# Designing a minibinder for VapC2

Let's begin with the methionine at the very tip of our target's chain, where several of the binder's hydrophobic side chains gather. The target is VapC2, an antibacterial toxin protein from Actinomycetes. Every structure and outcome we'll discuss is a model's prediction, untested by experiment.

Here is the target: MHLSTVTRLELGFSARSGDVGREAFGLPPLSLMPIEHLTPAMEDRAFEVQMLLADRGHHRAPSIPDLLIAATAEKVGLTVLAVDKDFDLIAEITGQPVEMLELV

And here is our 84-residue starting binder: EEEEEEEEEEEEKEALQILKQLAKRYGVDVPPSSSAEEAALALARSPSFLPPASPKPIIFARFKPPVLFLLFLILQRAYIRVQQ

A short binder strand, Ile58 to Phe60, makes backbone hydrogen bonds to target His2 on one side and Thr79 and Leu81 on the other. The binder's first helix meets the target's tail, and its third covers target Leu11 and Pro29.

Each trial starts from the best design so far. Mutated residues always belong to the binder, and the residues they touch belong to the target.

## Trial 1: aspartate in place of Lys56, glycine in place of Ala61

These positions flank the strand. Lys56 only grazes Met1, while Ala61 bonds to the Leu81 backbone and rests against Ala82 and Phe87.

The model finds the new design far more likely to bind, so we keep both mutations. Asp56 gains a backbone hydrogen bond to Met1, and Gly61 retains only its bond to Leu81. Perhaps the strand settles more easily, though we can't credit either mutation alone.

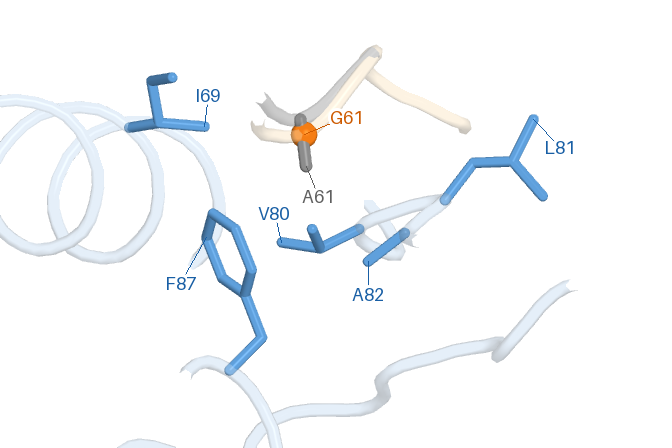
Glycine in place of Ala61 near target Leu81, Ala82 and Phe87, with the old side chain gray, the new residue orange and the target blue. Throughout, dashed lines are the polar contacts of just the one model drawn; the discussion ignores those that don't recur across predictions.

## Trial 2: arginine in place of Lys13, leucine in place of Glu14, alanine in place of Pro31, tryptophan in place of Phe60

Lys13 and Pro31 have no lasting contacts, Glu14 touches Leu103, and Phe60 lies against Met1, Leu3 and Met33.

Predicted binding becomes more likely, and all four carry forward. Arg13 bonds to the Val104 backbone, Leu14 stays on Leu103, and Trp60 adds Leu81 to its hydrophobic neighbors. Either new contact could contribute.

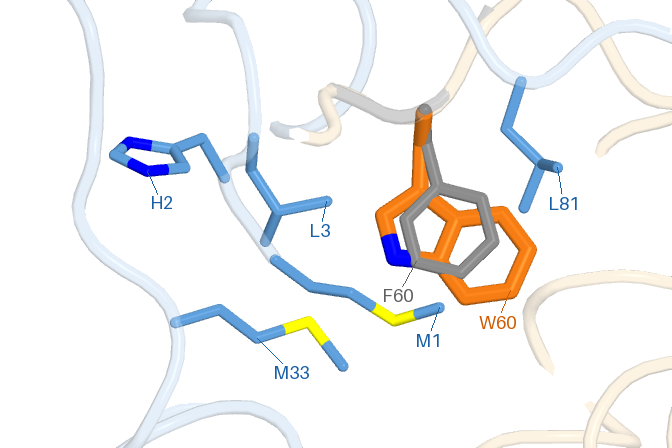
Tryptophan in place of Phe60, among target Met1, Leu3, Met33 and Leu81.

## Trial 3: tyrosine in place of Ile59, methionine in place of Leu75

Ile59 sits mid-strand in a pocket that includes Leu3, Ala73, Leu78 and Val80. Leu75, on the third helix, touches Pro29.

This pair is far less likely to bind, by the model, and we drop it. Met75 still meets Pro29, while Tyr59 reaches Ile69 and Thr72 but loses Val80. A bulky ring with a polar tip may fit this pocket poorly.

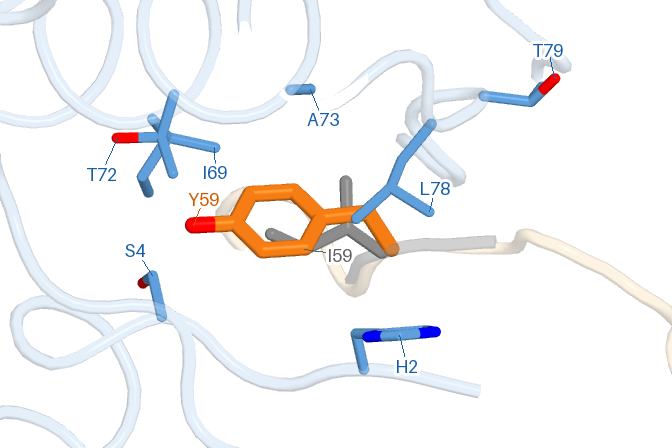
Tyrosine in place of Ile59, near target Ile69, Thr72, Ala73 and Leu78.

## Trial 4: lysine in place of Arg13, lysine in place of Asp56, phenylalanine in place of Trp60, isoleucine in place of Leu71

Recall that Arg13 bonds to Val104, Asp56 bonds to Met1, and Trp60 covers the patch around Leu3. Leu71 has no regular partner.

The modelled chance of binding falls sharply, so we keep none of these. Phe60 holds the same contacts, but neither lysine makes its predecessor's hydrogen bond, which may account for part of the fall.

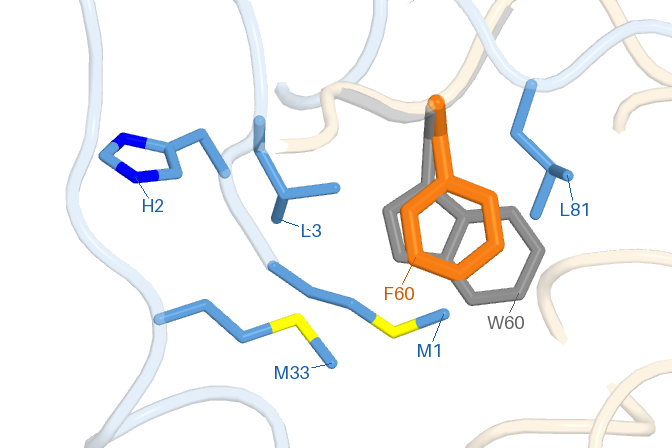
Phenylalanine in place of Trp60, beside target Met1, Leu3, Met33 and Leu81.

## Trial 5: tryptophan in place of Leu68

Now we move to the third helix, where Leu68 leans on Leu11.

With this single mutation, the model considers binding far less likely, and leucine stays. Trp68 touches Thr7 as well as Leu11, yet binder Phe49, Phe63 and Pro65 each lose a contact. The larger ring may be nudging the rest of the interface out of position.

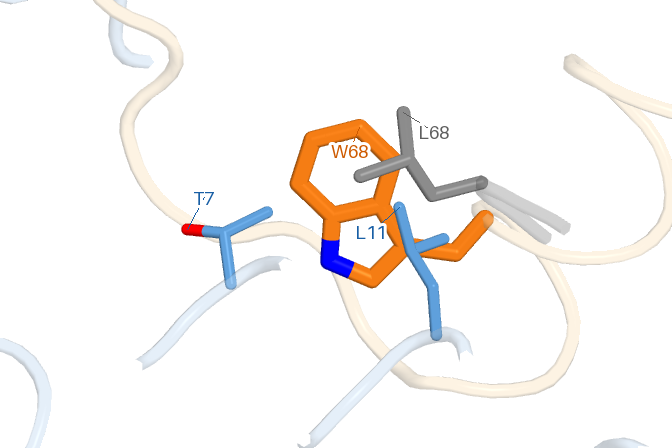
Tryptophan in place of Leu68, next to target Thr7 and Leu11.

## Trial 6: methionine in place of Trp60

Trp60 spans Met1, Leu3, Met33 and Leu81.

The variant is about as likely to bind, by the model, so we stay with tryptophan. Met60 keeps all those neighbors except Leu81, and binder Asp56 loses its bond to Met1. A flexible hydrophobic chain apparently serves here, and that one hydrogen bond seems dispensable.

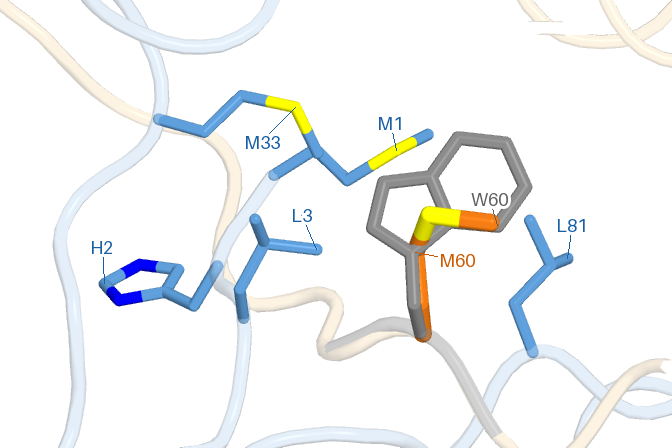
Methionine in place of Trp60, with target Met1, Leu3, Met33 and Leu81.

## Trial 7: leucine in place of Trp60, methionine in place of Phe72

Trp60 shares Met33 with the third helix's Phe72, which also touches Leu11, Pro29 and Leu30.

We see essentially no change in the predicted likelihood of binding, and the best design so far stands. Leu60 gives up Met33 and Leu81 but finds Thr7, while Met72 loses only Pro29. Staying hydrophobic may be what makes this pair tolerable.

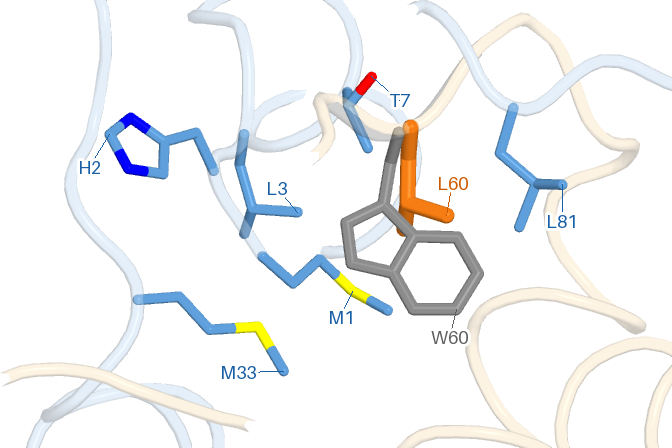
Leucine in place of Trp60, near target Met1, Leu3, Thr7 and Met33.

## Trial 8: leucine in place of Ile58, Ile59 and Tyr79, phenylalanine in place of Arg62

Ile58 touches Met1, Thr79 and Leu81, Ile59 fills its pocket, and Tyr79 covers Pro28 and Pro29. Just past the strand, Arg62 makes a salt bridge with Glu10 and a hydrogen bond with Ser63.

Binding becomes far less likely in the model, and we discard the set. Leu79 keeps both prolines, but Leu58 loses Leu81, Leu59 loses Val80, and Phe62 can make neither polar interaction. Losing the charge could matter, as could losing isoleucine's preference for strands.

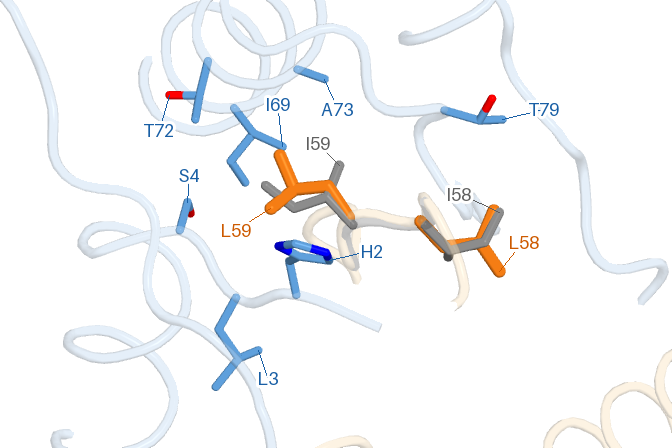
Leucine in place of Ile58 and Ile59, near target His2, Leu3, Ala73 and Thr79.

## Trial 9: histidine in place of Ile59, tyrosine in place of Trp60

Both old residues touch Leu3, and between them their backbones bond to His2, Thr79 and Leu81.

The model rates this design far less likely to bind, so we leave it behind. It can't place the binder reliably, and we have no new contacts to read. Putting polar groups into two largely hydrophobic sites is a plausible cause.

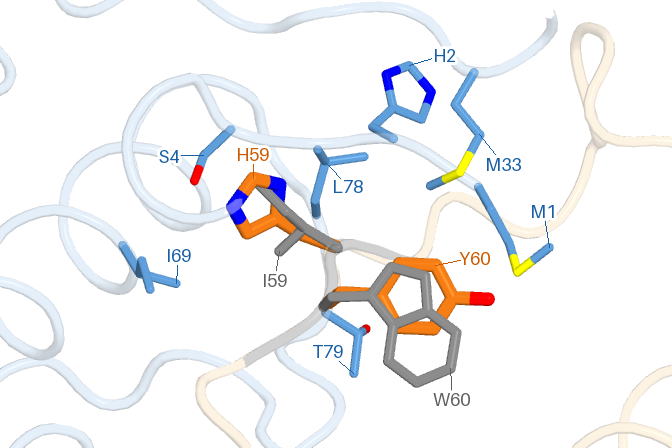
Histidine in place of Ile59 and tyrosine in place of Trp60, with target Met1, His2, Met33 and Leu78.

## Trial 10: lysine in place of Glu12, phenylalanine in place of Trp60 and Tyr79, isoleucine in place of Phe63

Glu12 has no stable contact, Trp60 covers its hydrophobic patch, and Tyr79 lies on the two prolines. From the loop after the strand, Phe63 reaches Leu81, Val83 and Leu101.

Together these make predicted binding far less likely, and none is kept. Both new phenylalanines preserve their positions' contacts, whereas Ile63 touches only Val83. Its shorter reach may be part of the problem.

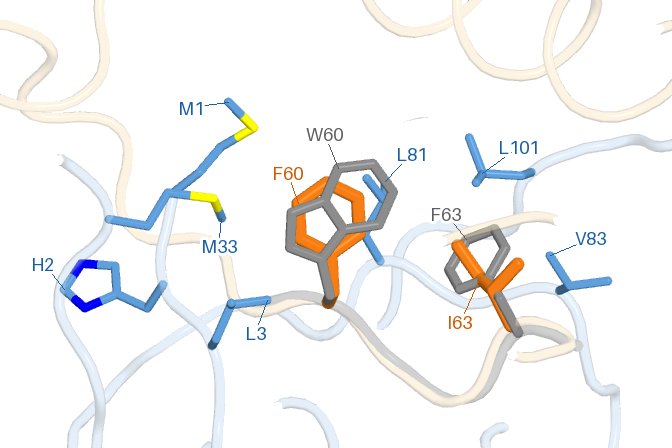
Phenylalanine in place of Trp60 and isoleucine in place of Phe63, near target Leu3, Leu81, Val83 and Leu101.

## Trial 11: alanine in place of Ile58, glutamate in place of Gly61, serine in place of Phe72, methionine in place of Leu75

Ile58 lies against Met1, Gly61 bonds to Leu81, and Phe72 and Leu75 both meet Pro29.

By the model, the result is far less likely to bind, and we set it aside. No dependable arrangement of the complex emerges. We can only suspect that alanine and serine remove hydrophobic packing while glutamate crowds the strand's end.

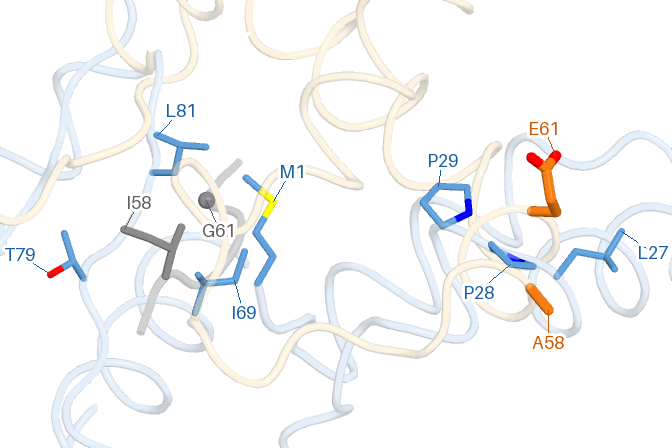
Alanine in place of Ile58 and glutamate in place of Gly61, laid onto the earlier design's pose near target Met1, Ile69, Thr79 and Leu81.

## Trial 12: glycine in place of Glu1

The binder's first residue makes no sustained contact with the target.

This design is more likely to bind, by the model, and becomes the best design so far. Gly1 has no partner either. Elsewhere, binder Pro55 gains Pro34 and binder Phe69 loses Ala24, but these shifts don't really explain the result.

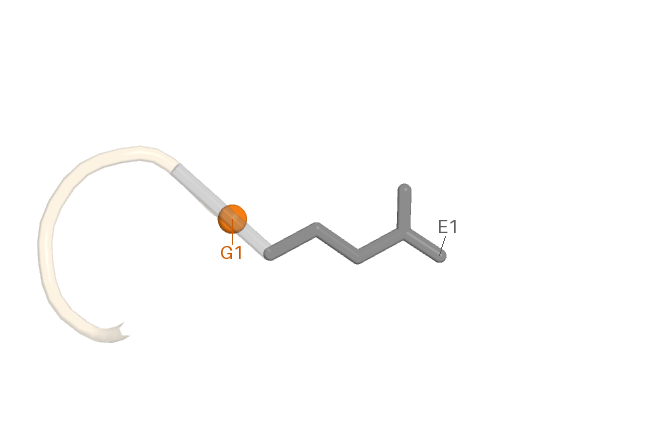
Glycine in place of Glu1, with no target residue near enough to draw.

## Trial 13: histidine in place of Asp56

At this point, Asp56 uses its backbone to bond to both Met1 and His2.

Histidine lowers the modelled likelihood of binding, so aspartate remains. His56 holds no consistent contact, and its binder neighbor Pro55 leaves Pro34. Since the lost bonds came from the backbone, the side chain may act by shaping the loop.

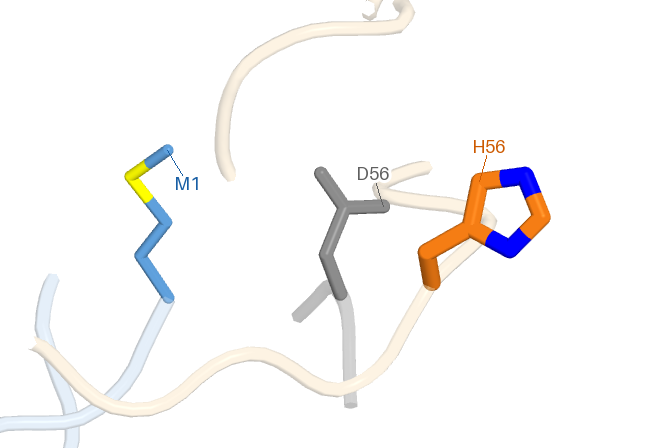
Histidine in place of Asp56, beside target Met1.

## Trial 14: phenylalanine in place of Trp60

Trp60 now rests on Met1, Leu3 and Leu81.

Taken alone, this mutation makes binding less likely in the model, and we retain tryptophan. Yet Phe60 keeps all three neighbors and adds Met33, so its contacts offer no explanation. Nor does size alone, given that methionine held level earlier. The contacts lost by binder Phe49 and Phe63 might play a part.

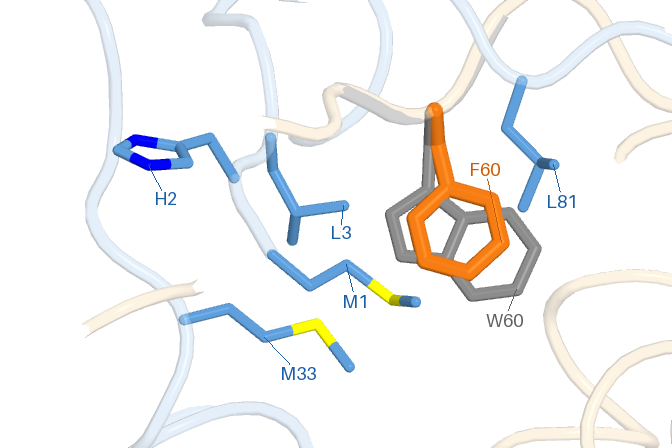
Phenylalanine in place of Trp60, among target Met1, Leu3, Met33 and Leu81.

## Trial 15: tyrosine in place of Arg13, serine in place of Asp56, leucine in place of Ile59, aspartate in place of Phe63

Arg13 and Asp56 supply hydrogen bonds to opposite ends of the target chain. Ile59 occupies its pocket, and Phe63 spans Leu81, Val83 and Leu101.

The prediction is a design far less likely to bind, which we don't pursue. Ser56 preserves the backbone bonds, but Tyr13 only brushes Val104 and Leu59 again loses Val80. Asp63 gains hydrogen bonds while leaving Leu81 and Leu101, and it sits close to Asp84. Repulsion between those charges may add to the lost packing.

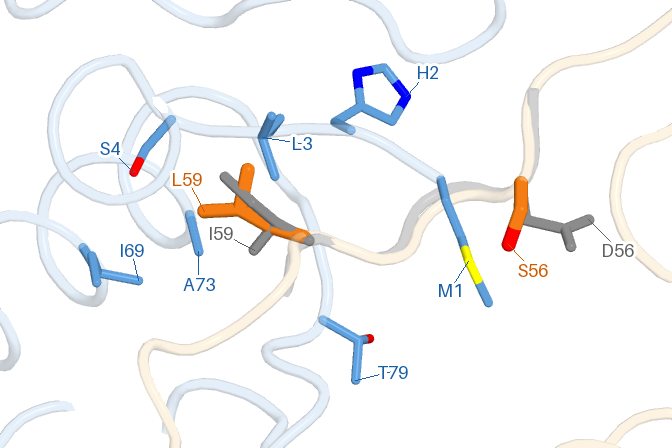
Leucine in place of Ile59 and serine in place of Asp56, near target Met1, His2, Ile69 and Ala73.

## Trial 16: tryptophan in place of Leu14 and Phe69, threonine in place of Ile59, phenylalanine in place of Leu75

On the helices, Leu14 skims Leu103, Phe69 touches Leu11, Ser14 and Ala15, and Leu75 meets Pro29. Ile59 is in its usual pocket.

The model judges binding less likely, so we pass on these. Trp14 bonds to Val104, Trp69 adds Val20 and Ala24, and Phe75 stays on Pro29. Thr59 keeps the strand's hydrogen bonds and adds one to His2, but nestles against only Leu78. An underfilled pocket may outweigh the gains elsewhere.

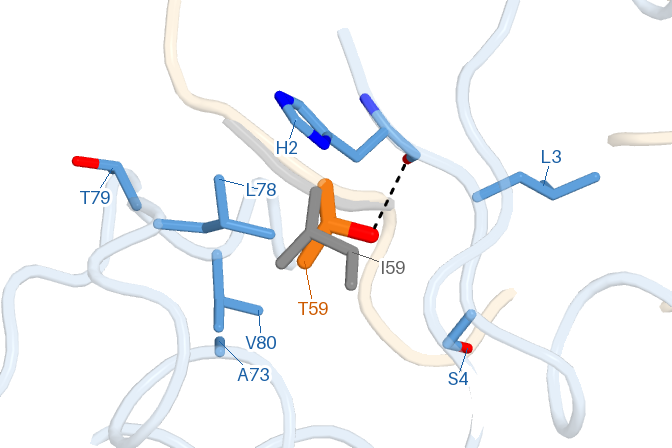
Threonine in place of Ile59, with target His2, Ala73, Leu78 and Val80.

## Trial 17: asparagine in place of Leu22

Leu22, on the first helix, has only glancing contact with Met1 and Leu81.

The variant comes out far less likely to bind, by the model, and we keep leucine. Asn22 touches the target just as lightly, but binder Pro55 loses Pro34 and Asp56 loses its bond to Met1. Leucine may support the binder's own fold, although these contacts can't establish that.

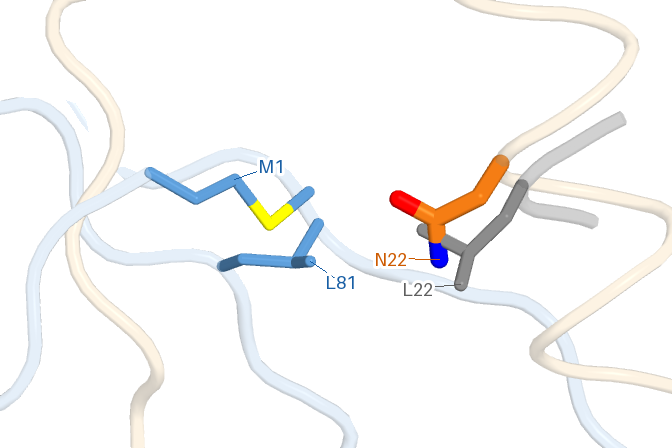
Asparagine in place of Leu22, near target Met1 and Leu81.

## What VapC2 wants from a binder

Our overall best comes from trial 12 and is far more likely to bind than the starting design, by the model. It carries the new residues Gly1, Arg13, Leu14, Ala31, Asp56, Trp60 and Gly61.

Here is its sequence: GEEEEEEEEEEERLALQILKQLAKRYGVDVAPSSSAEEAALALARSPSFLPPASPDPIIWGRFKPPVLFLLFLILQRAYIRVQQ

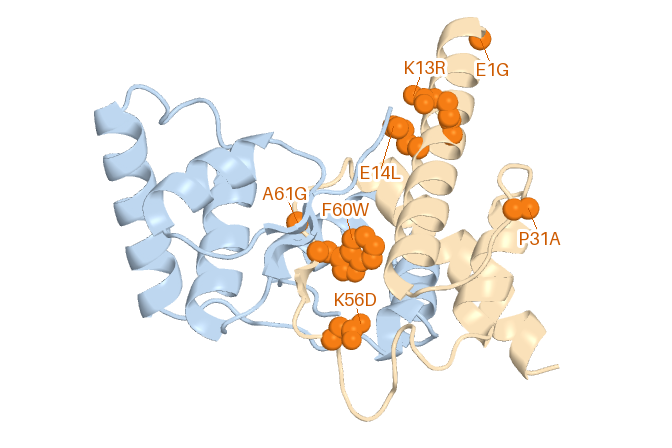
The whole final complex, with the target pale blue, the binder pale orange and side chains that differ from the start as orange spheres.

So what should we take away? The predictions favor a binder strand that pairs with target His2, Thr79 and Leu81, flanked by binder Asp56 and Gly61. They favor isoleucine at 59, though every replacement there came with other mutations. At 60, tryptophan beats phenylalanine, and methionine does about as well as tryptophan.

Around that strand, the favored binder keeps Arg62 opposite target Glu10, Phe63 on hydrophobic surface, and first-helix hydrogen bonds to the target's tail. Its third helix presents hydrophobic side chains to target Leu11 and Pro29.

The model argues directly against tryptophan at binder position 68, asparagine at 22 and histidine at 56. More tentatively, it suggests avoiding polar or bulky side chains at 59 and a negative charge at 63.